# Mutations in a nanobody designed against PilZ

The target is the pilus assembly protein PilZ from Pseudomonas.

Target sequence: MSATSVNSPAQLDYGLDTPTGRITRSAECRIGLEQVENDPFCFAIRVPAPLPEDLEQARTLVLRVEGRRLQGTVRHSERLEDDSLRLVVEPD

Starting nanobody, numbered sequentially: QWQLVESGGGLVQAGGSLRLSCTASGFTHPISVMGWYRQTAGNEREWVAFIFSGVLPFYADSVKGRFTISRDNAKNTVYLQMNSLKPEDTAVYYCAAQTVYLRGGRPVYDRYWGQGTPVTVSS

Co-folded model of the target and the binder:
């Protein structure tokens, strides 16, 4: 509740691997912050549609939400039934 | 050599409070996550509360609203304020930490646990 956010405005800077190196993209999205039940060393973000097409490919993430900055490596991502994307992040 | 040193455990009556502390020292890489597990006799360890980057806490459902985690990054110390304690909170509480560093541009994560501090809540 107070430690988790549902549908909050955020700025995402995410890294993509390309054949010539890593590039960074930025997006303003609404997000939810979620606990990862079986791994308390990771957190997840949930990004509802509409969302950038290439966000699913993100390898790294810098998240600014509710005055907090979080950074980490995307362990995996999953498109959910409602077309939202869930990214599990291992923090830096 | 690294250490995680817990303190603040003890015997308390139901409804009481305790504050646990864990200080990390001797780590050569930044600590990205700190938190607490607990373990009762005959059971697996269960996570209790974790704090990410010192700013984003998560709590197990069984302790939400009663426990508060915080971190003093300057002291590399994590705290667990435990209020409204119940007999079922009786456990050994273990500090946990995760470090991160880059090797060849890729992150390497290592996890560490303390020796634990016992908490007994009597009815």
């Amino acid at each position: 509740m107070s430690a988790t956010s549902v549908n909050s405005p955020a700025q995402l800077d995410y890294g993509l691997d390309t054949p010539t190196g890593r590039i960074t993209r930025s997006a303003e999205c609404r997000i939810g912050l979620e606990q990862v039940e079986n791994d308390p060393f990771c957190f997840a973000i949930r990004v509802p549609a509409p969302l950038p097409e290439d966000l699913e490919q993100a390898r790294t993430l810098v998240l600014r939400v509710e005055g907090r900055r979080l950074q980490g490596t995307v362990r995996h991502s999953e498109r959910l039934e409602d077309d939202s994307l869930r990214l599990v992040v291992e923090p830096d | 050599q690294w250490q995680l040193v817990e303190s603040g455990g003890g015997l308390v009556q139901a409804g009481g409070s305790l504050r646990l502390s864990c200080t990390a020292s001797g780590f050569t890489h930044p600590i990205s996550v700190m938190g607490w597990y607990r373990q009762t006799a005959g059971n697996e360890r269960e996570w209790v509360a974790f704090i990410f980057s010192g700013v984003l806490p998560f709590y197990a459902d069984s302790v939400k609203g009663r426990f508060t985690i915080s971190r003093d990054n300057a002291k590399n110390t994590v705290y667990l304020q435990m209020n409204s304690l119940k007999p079922e909170d009786t456990a050994v509480y273990y500090c946990a930490a995760q470090t991160v560093y880059l090797r060849g541009g890729r992150p390497v994560y290592d996890r560490y646990w303390g020796q634990g501090t016992p908490v007994t809540v009597s009815s």

All structures and binding effects described here are predicted by computation, and none has been measured in a laboratory.

## R111L

R111L is predicted to bind far worse than its parent, the starting design. Arg111, in the binder's CDR3 loop, forms salt bridges with target Asp39 and Glu90 and rests against target Phe41, though it also lies near the target's positive Arg75. With leucine, the binder cannot be placed reliably. Leucine cannot pair with acidic side chains, and that loss probably outweighs any relief of charge repulsion.

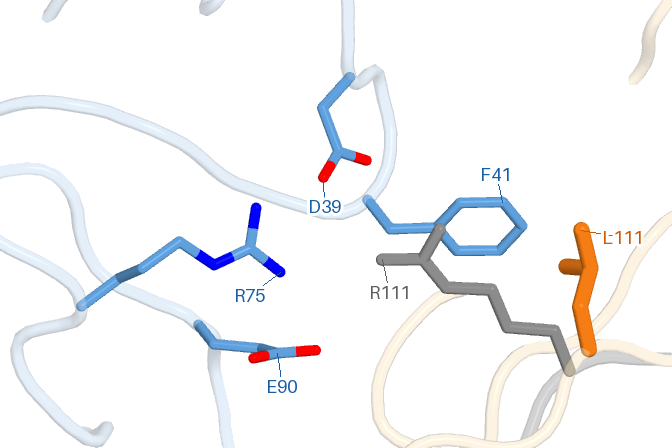
R111L is overlaid on the parent's pose, with the old side chain gray, the new one orange, and target Asp39, Phe41, Arg75 and Glu90 blue. Throughout, dashed lines are the polar contacts of just the one model drawn; the text counts only contacts that most of the models share.

## L56K

The L56K variant ranks far worse than the parent. Leu56 in the binder's CDR2 lies against a hydrophobic patch formed by target Leu33, Phe43 and Leu70. The variant yields no dependable model of the complex, plausibly because lysine brings a charge to a nonpolar surface that cannot replace the water around it.

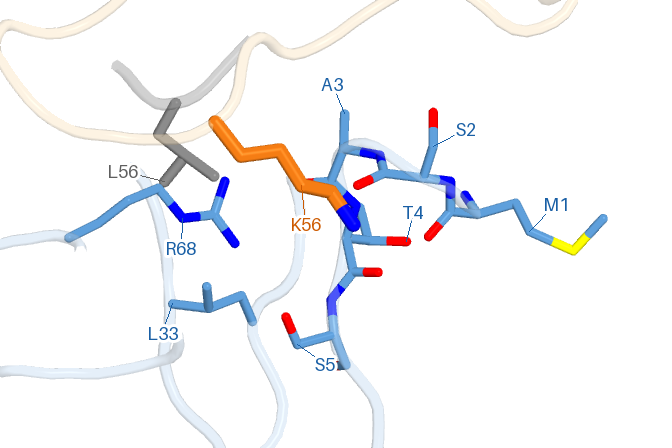
L56K is overlaid on the parent's pose, with target residues including Thr4, Leu33 and Arg68.

## P57I + Y59Q + V108I

Together, P57I + Y59Q + V108I are predicted to boost binding, and this variant becomes the parent. In CDR2, Pro57 grazes target Ala3 and Arg68, whereas Ile57 brushes target Met1, Ser2 and Ala3. Binder positions 59 (CDR2) and 108 (CDR3) make no lasting contact before or after mutation.

Nearby, binder Ser53 gains a hydrogen bond to the backbone of target Asp92, and binder Tyr109 gains packing against target Thr73, while binder Leu56 loses touch with target Leu33. The benefit may come indirectly from how the loops sit, and it cannot be assigned to any one mutation.

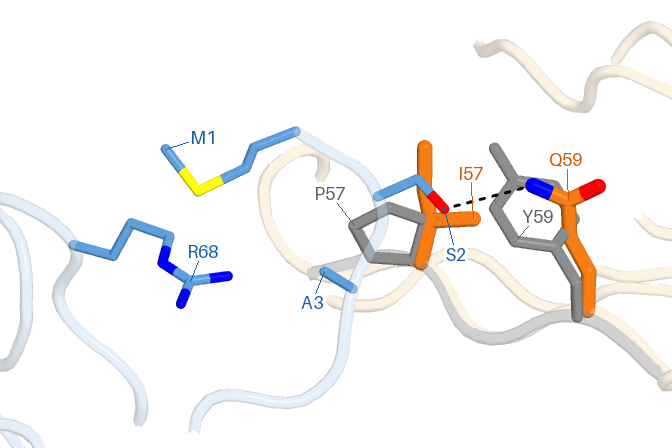
P57I and Y59Q are shown with target Met1, Ser2, Ala3 and Arg68.

## Y109R

Y109R leaves predicted binding about the same and is not kept. Tyr109 in CDR3 lies against target Thr73 and Glu90, with hydrogen bonds to Thr73, Asp92 and the Glu90 backbone. Arginine keeps much of this and adds salt bridges to target Glu90 and Asp92 and a hydrogen bond to the target's Pro91 backbone.

However, binder Ser32 and Ser53 lose their hydrogen bonds to the target backbone, and binder Tyr37 loses contact with target Pro40. These losses may cancel the new charge pairing.

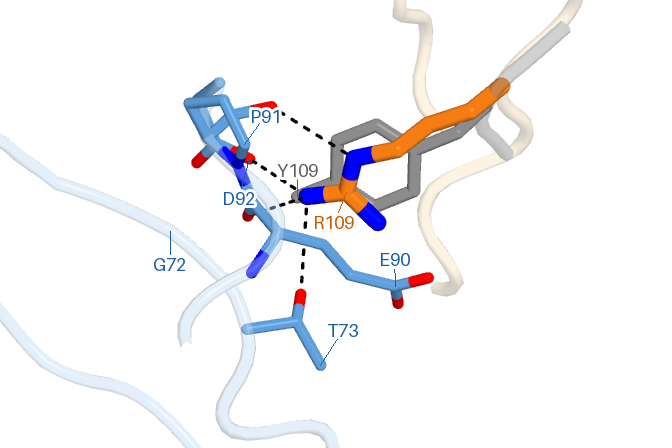
Y109R is shown with target Thr73, Glu90, Pro91 and Asp92.

## F52Y

The F52Y variant is predicted to bind better and replaces the parent. Phe52 in CDR2 sits against target Phe41, Cys42 and Pro91. Tyrosine preserves these contacts, adds packing against target Pro40 and hydrogen-bonds to that residue's backbone. The gain plausibly comes from adding a polar contact while keeping the ring's fit.

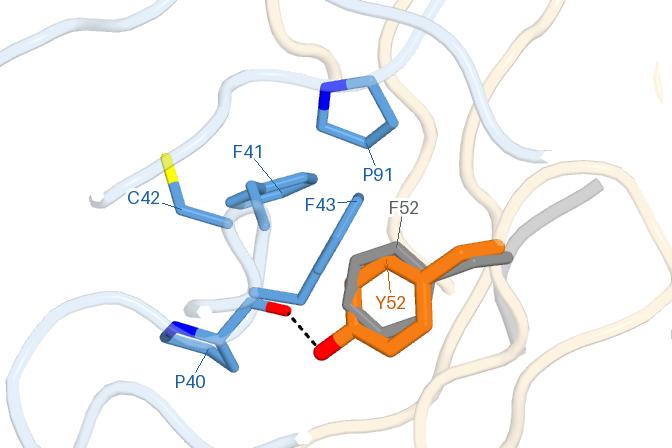
F52Y is shown with target Pro40, Phe41, Cys42, Phe43 and Pro91.

## S53N

S53N ranks about level with the parent, so serine stays. Ser53 in CDR2 hydrogen-bonds to the backbone of target Asp92. Asparagine retains that bond, adds another to the backbone of target Gln71 and touches target Leu70, while binder Tyr52 picks up target Phe43. The contacts do not explain why these additions bring no advantage.

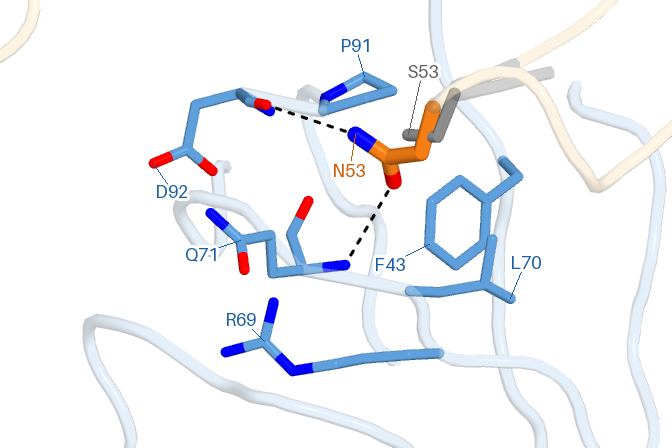
S53N is shown with target residues including Leu70, Gln71 and Asp92.

## R111V

R111V is predicted to diminish binding sharply. The parent's Arg111 still pairs with target Asp39 and Glu90 and leans on target Phe41, whereas the valine variant has no well-defined binding mode. Like leucine, valine is shorter than arginine and uncharged, which suggests that this CDR3 position needs reach, positive charge or both.

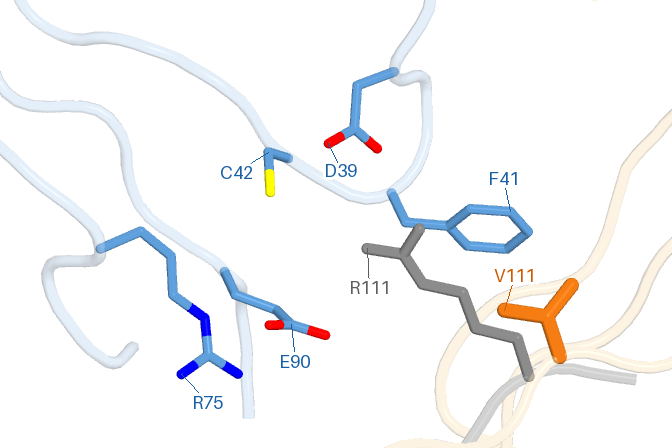
R111V is shown with target Asp39, Phe41, Arg75 and Glu90.

## Y52W

With Y52W, the nanobody ranks far worse than the parent. Tryptophan keeps tyrosine's packing against target Pro40, Phe41, Cys42 and Pro91 and adds target Phe43, but lacks the hydrogen bond to the Pro40 backbone.

Binder Ser32 and Ser53 also lose their bonds to the backbones of target Pro91 and Asp92, and binder Val33 separates from Pro91. The larger ring may fit only by pushing neighboring binder residues away from the target's C-terminal end.

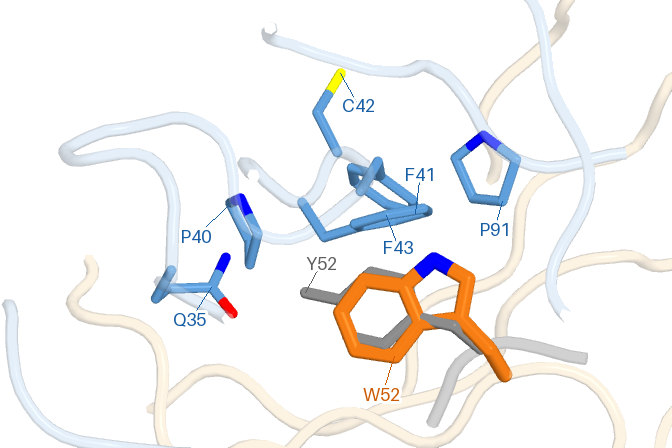
Y52W is shown with target Pro40, Phe41, Cys42, Phe43 and Pro91.

## Y52P

The Y52P variant is predicted to bind much worse than the parent, and its position on the target is uncertain. Proline lacks the hydroxyl that can bond to target Pro40 and probably cannot cover target Phe41, Cys42 and Pro91 as tyrosine does. Its constrained backbone may also distort CDR2.

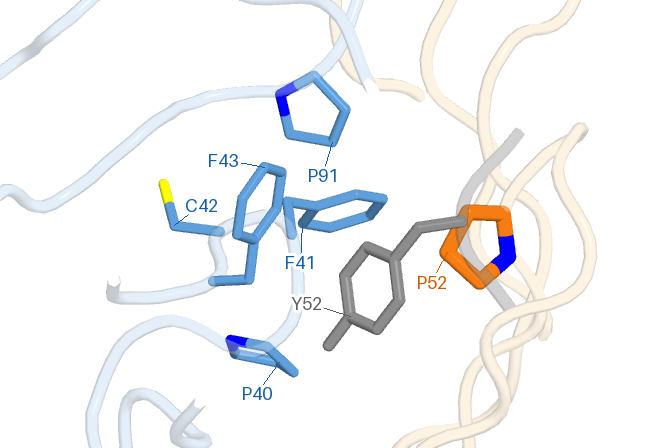
Y52P is shown with target Pro40, Phe41, Cys42, Phe43 and Pro91.

## F50I + V55M + Q98Y

The combination F50I + V55M + Q98Y ranks far worse. In the parent's CDR2, Phe50 covers target Pro40 and Phe41, and Val55 meets target Arg68 and Leu70. Gln98 in CDR3 also touches target Phe41. No reliable complex emerges for the variant. Shrinking one neighbor of Phe41 while enlarging another may spoil the fit, but the three effects cannot be separated.

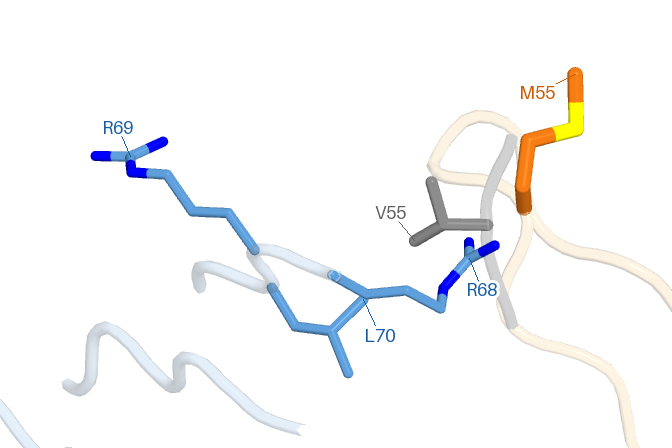
V55M is shown with target Arg68, Arg69 and Leu70.

## V100Y

V100Y is predicted to bind about as well as the parent and is not carried forward. Both valine and tyrosine at this CDR3 position rest against target Asp92. The site appears to have room for a larger side chain, but the ring and hydroxyl find no new partner.

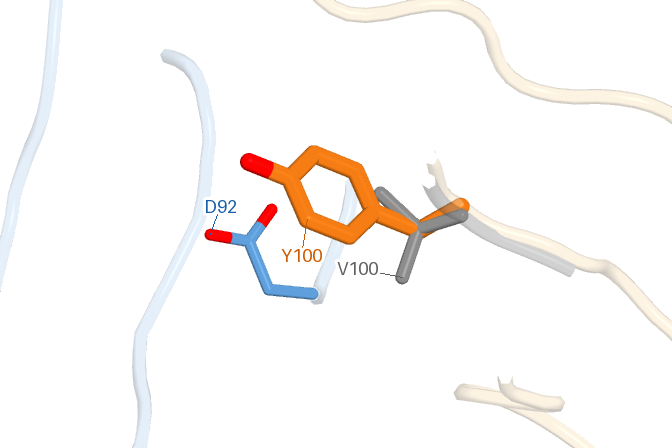
V100Y is shown with target Asp92.

## V33A + Y52P + Q59Y

V33A + Y52P + Q59Y is predicted to diminish binding greatly, and the binder has no trustworthy placement. Alanine shortens Val33 in CDR1, which contacts target Phe41 and Pro91, and proline removes the tyrosine that bonds to target Pro40. Q59Y restores the starting residue at a position without stable target contact. Y52P alone causes a large drop and could account for this one, so the effects of the other two remain unknown.

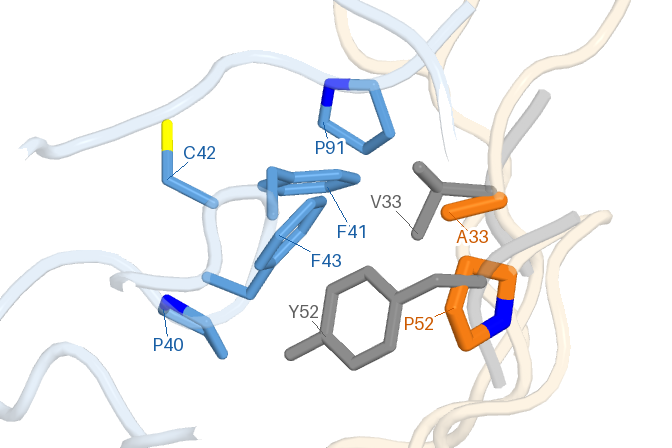
Y52P and V33A are overlaid on the parent's pose, with target Pro40, Phe41, Cys42, Phe43 and Pro91.

## Y52L

Y52L ranks better, and the variant becomes the parent. Leucine gives up tyrosine's packing and hydrogen bond with target Pro40, keeps target Phe41, Cys42 and Pro91, and adds target Phe43. Elsewhere, binder Val55 stops packing against target Arg68, and binder Arg111 loses its salt bridge to target Glu90 while keeping the one to Asp39.

Neither an aromatic ring nor the Pro40 hydrogen bond therefore seems essential at position 52. The Phe43 contact alone is an unlikely explanation, since tryptophan makes it too. A compact, branched side chain may instead fill this hydrophobic site without displacing its neighbors.

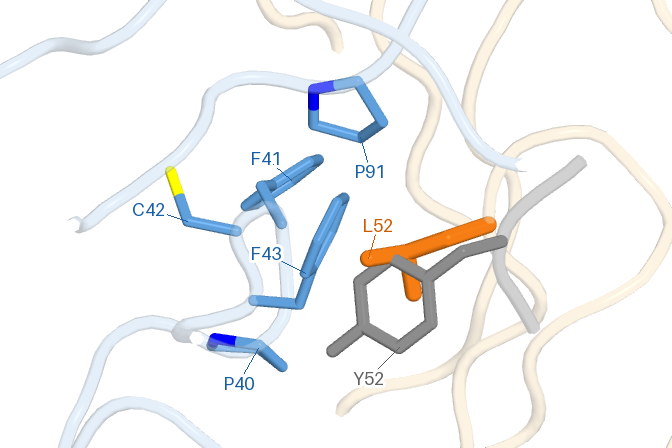
Y52L is shown with target Pro40, Phe41, Cys42, Phe43 and Pro91.

## L52R

L52R is predicted to bind far worse than the parent. Binder Leu52 sits among target Phe41, Cys42, Phe43 and Pro91, and with arginine the complex can no longer be modeled with confidence. A long, charged side chain is probably costly to bury among these nonpolar residues.

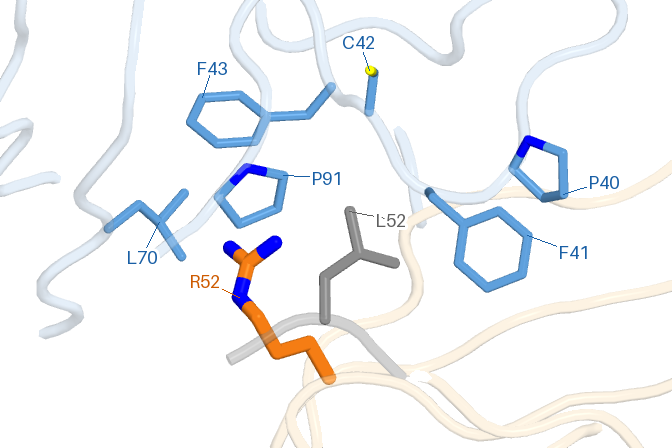
L52R is shown with target residues including Phe41, Cys42, Phe43 and Pro91.

## V33W + F58Y + V100H

The V33W + F58Y + V100H variant ranks much worse than the parent. Before mutation, binder Val33 contacts target Phe41 and Pro91, and binder Val100 touches target Asp92. Phe58 in CDR2 lies across target Thr4, Glu34, Gln35 and Phe43. The variant's own contacts are too uncertain to interpret. Crowding by tryptophan is one plausible cause, although none of these mutations is tested alone.

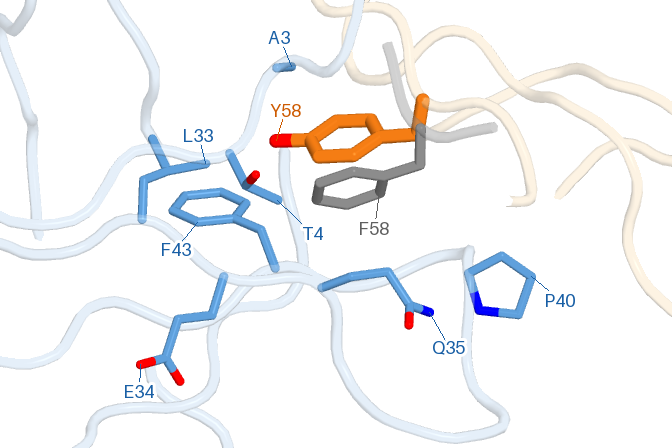
F58Y is overlaid on the parent's pose, with target residues including Thr4, Glu34, Gln35 and Phe43.

## Q59N

Predicted binding is essentially unchanged by Q59N, and the parent is retained. Neither amide at this CDR2 position makes persistent contact with the target. Binder Phe58 gains contact with target Ala3, while the backbone of binder Val55 loses a hydrogen bond to target Arg68, changes that may offset each other.

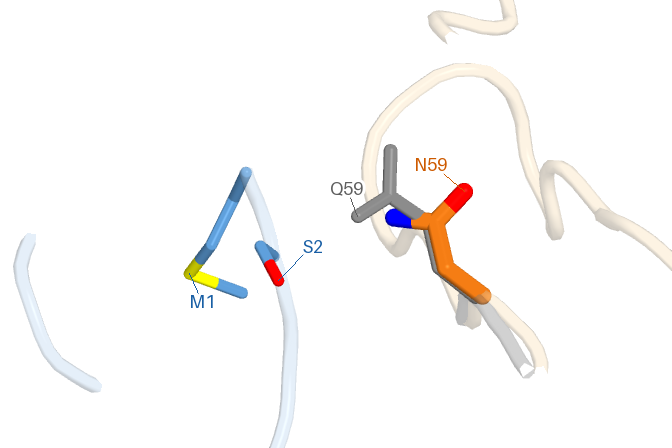
Q59N is shown with target Met1 and Ser2.

## F52L + P57I + Y59Q + V108I

The best design overall carries F52L + P57I + Y59Q + V108I. It is predicted to bind far better than the starting nanobody, and its interface is modeled with confidence.

Final sequence: QWQLVESGGGLVQAGGSLRLSCTASGFTHPISVMGWYRQTAGNEREWVAFILSGVLIFQADSVKGRFTISRDNAKNTVYLQMNSLKPEDTAVYYCAAQTVYLRGGRPIYDRYWGQGTPVTVSS

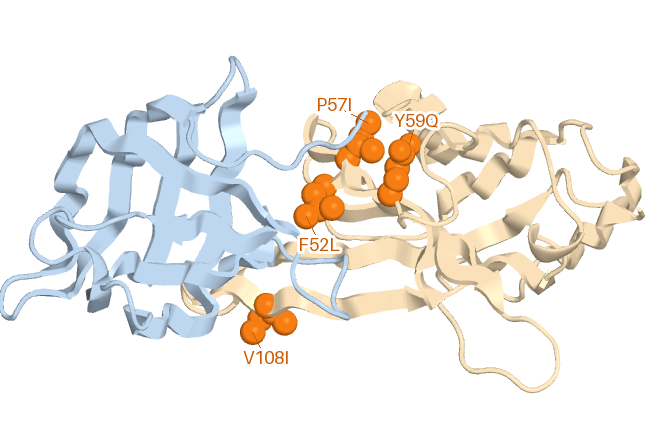
The final complex is shown with the target pale blue, the binder pale orange and the side chains that differ from the start as orange spheres.

## What the predictions favor against PilZ

The predictions favor a close, largely hydrophobic fit around target Pro40, Phe41, Phe43, Leu70 and Pro91. Binder Val33, Tyr37, Phe50, Leu52, Ala96, Gln98 and Trp113 surround Phe41, while binder Trp47, Val55, Leu56 and Phe58 cover the adjoining surface. At binder position 52, leucine ranks best among the residues tried, followed by tyrosine and then phenylalanine.

Polar contacts complete the modeled interface. Binder Arg111 pairs with target Asp39, and binder Ser32 and Ser53 bond to the target's C-terminal backbone. Tyrosine or arginine at binder position 109 engages target Thr73, Glu90 and Asp92. Binder Ile57, Gln59 and Ile108 are favored as a group despite little direct contact, and the binder tolerates Asn53, Asn59 or Tyr100 without gain.

The predictions argue against tryptophan, proline or arginine at binder position 52, lysine at 56, and aliphatic replacements for Arg111. Overall, they favor side chains that match the local chemistry and preserve the surrounding fit, since extra contacts alone do not reliably improve predicted binding.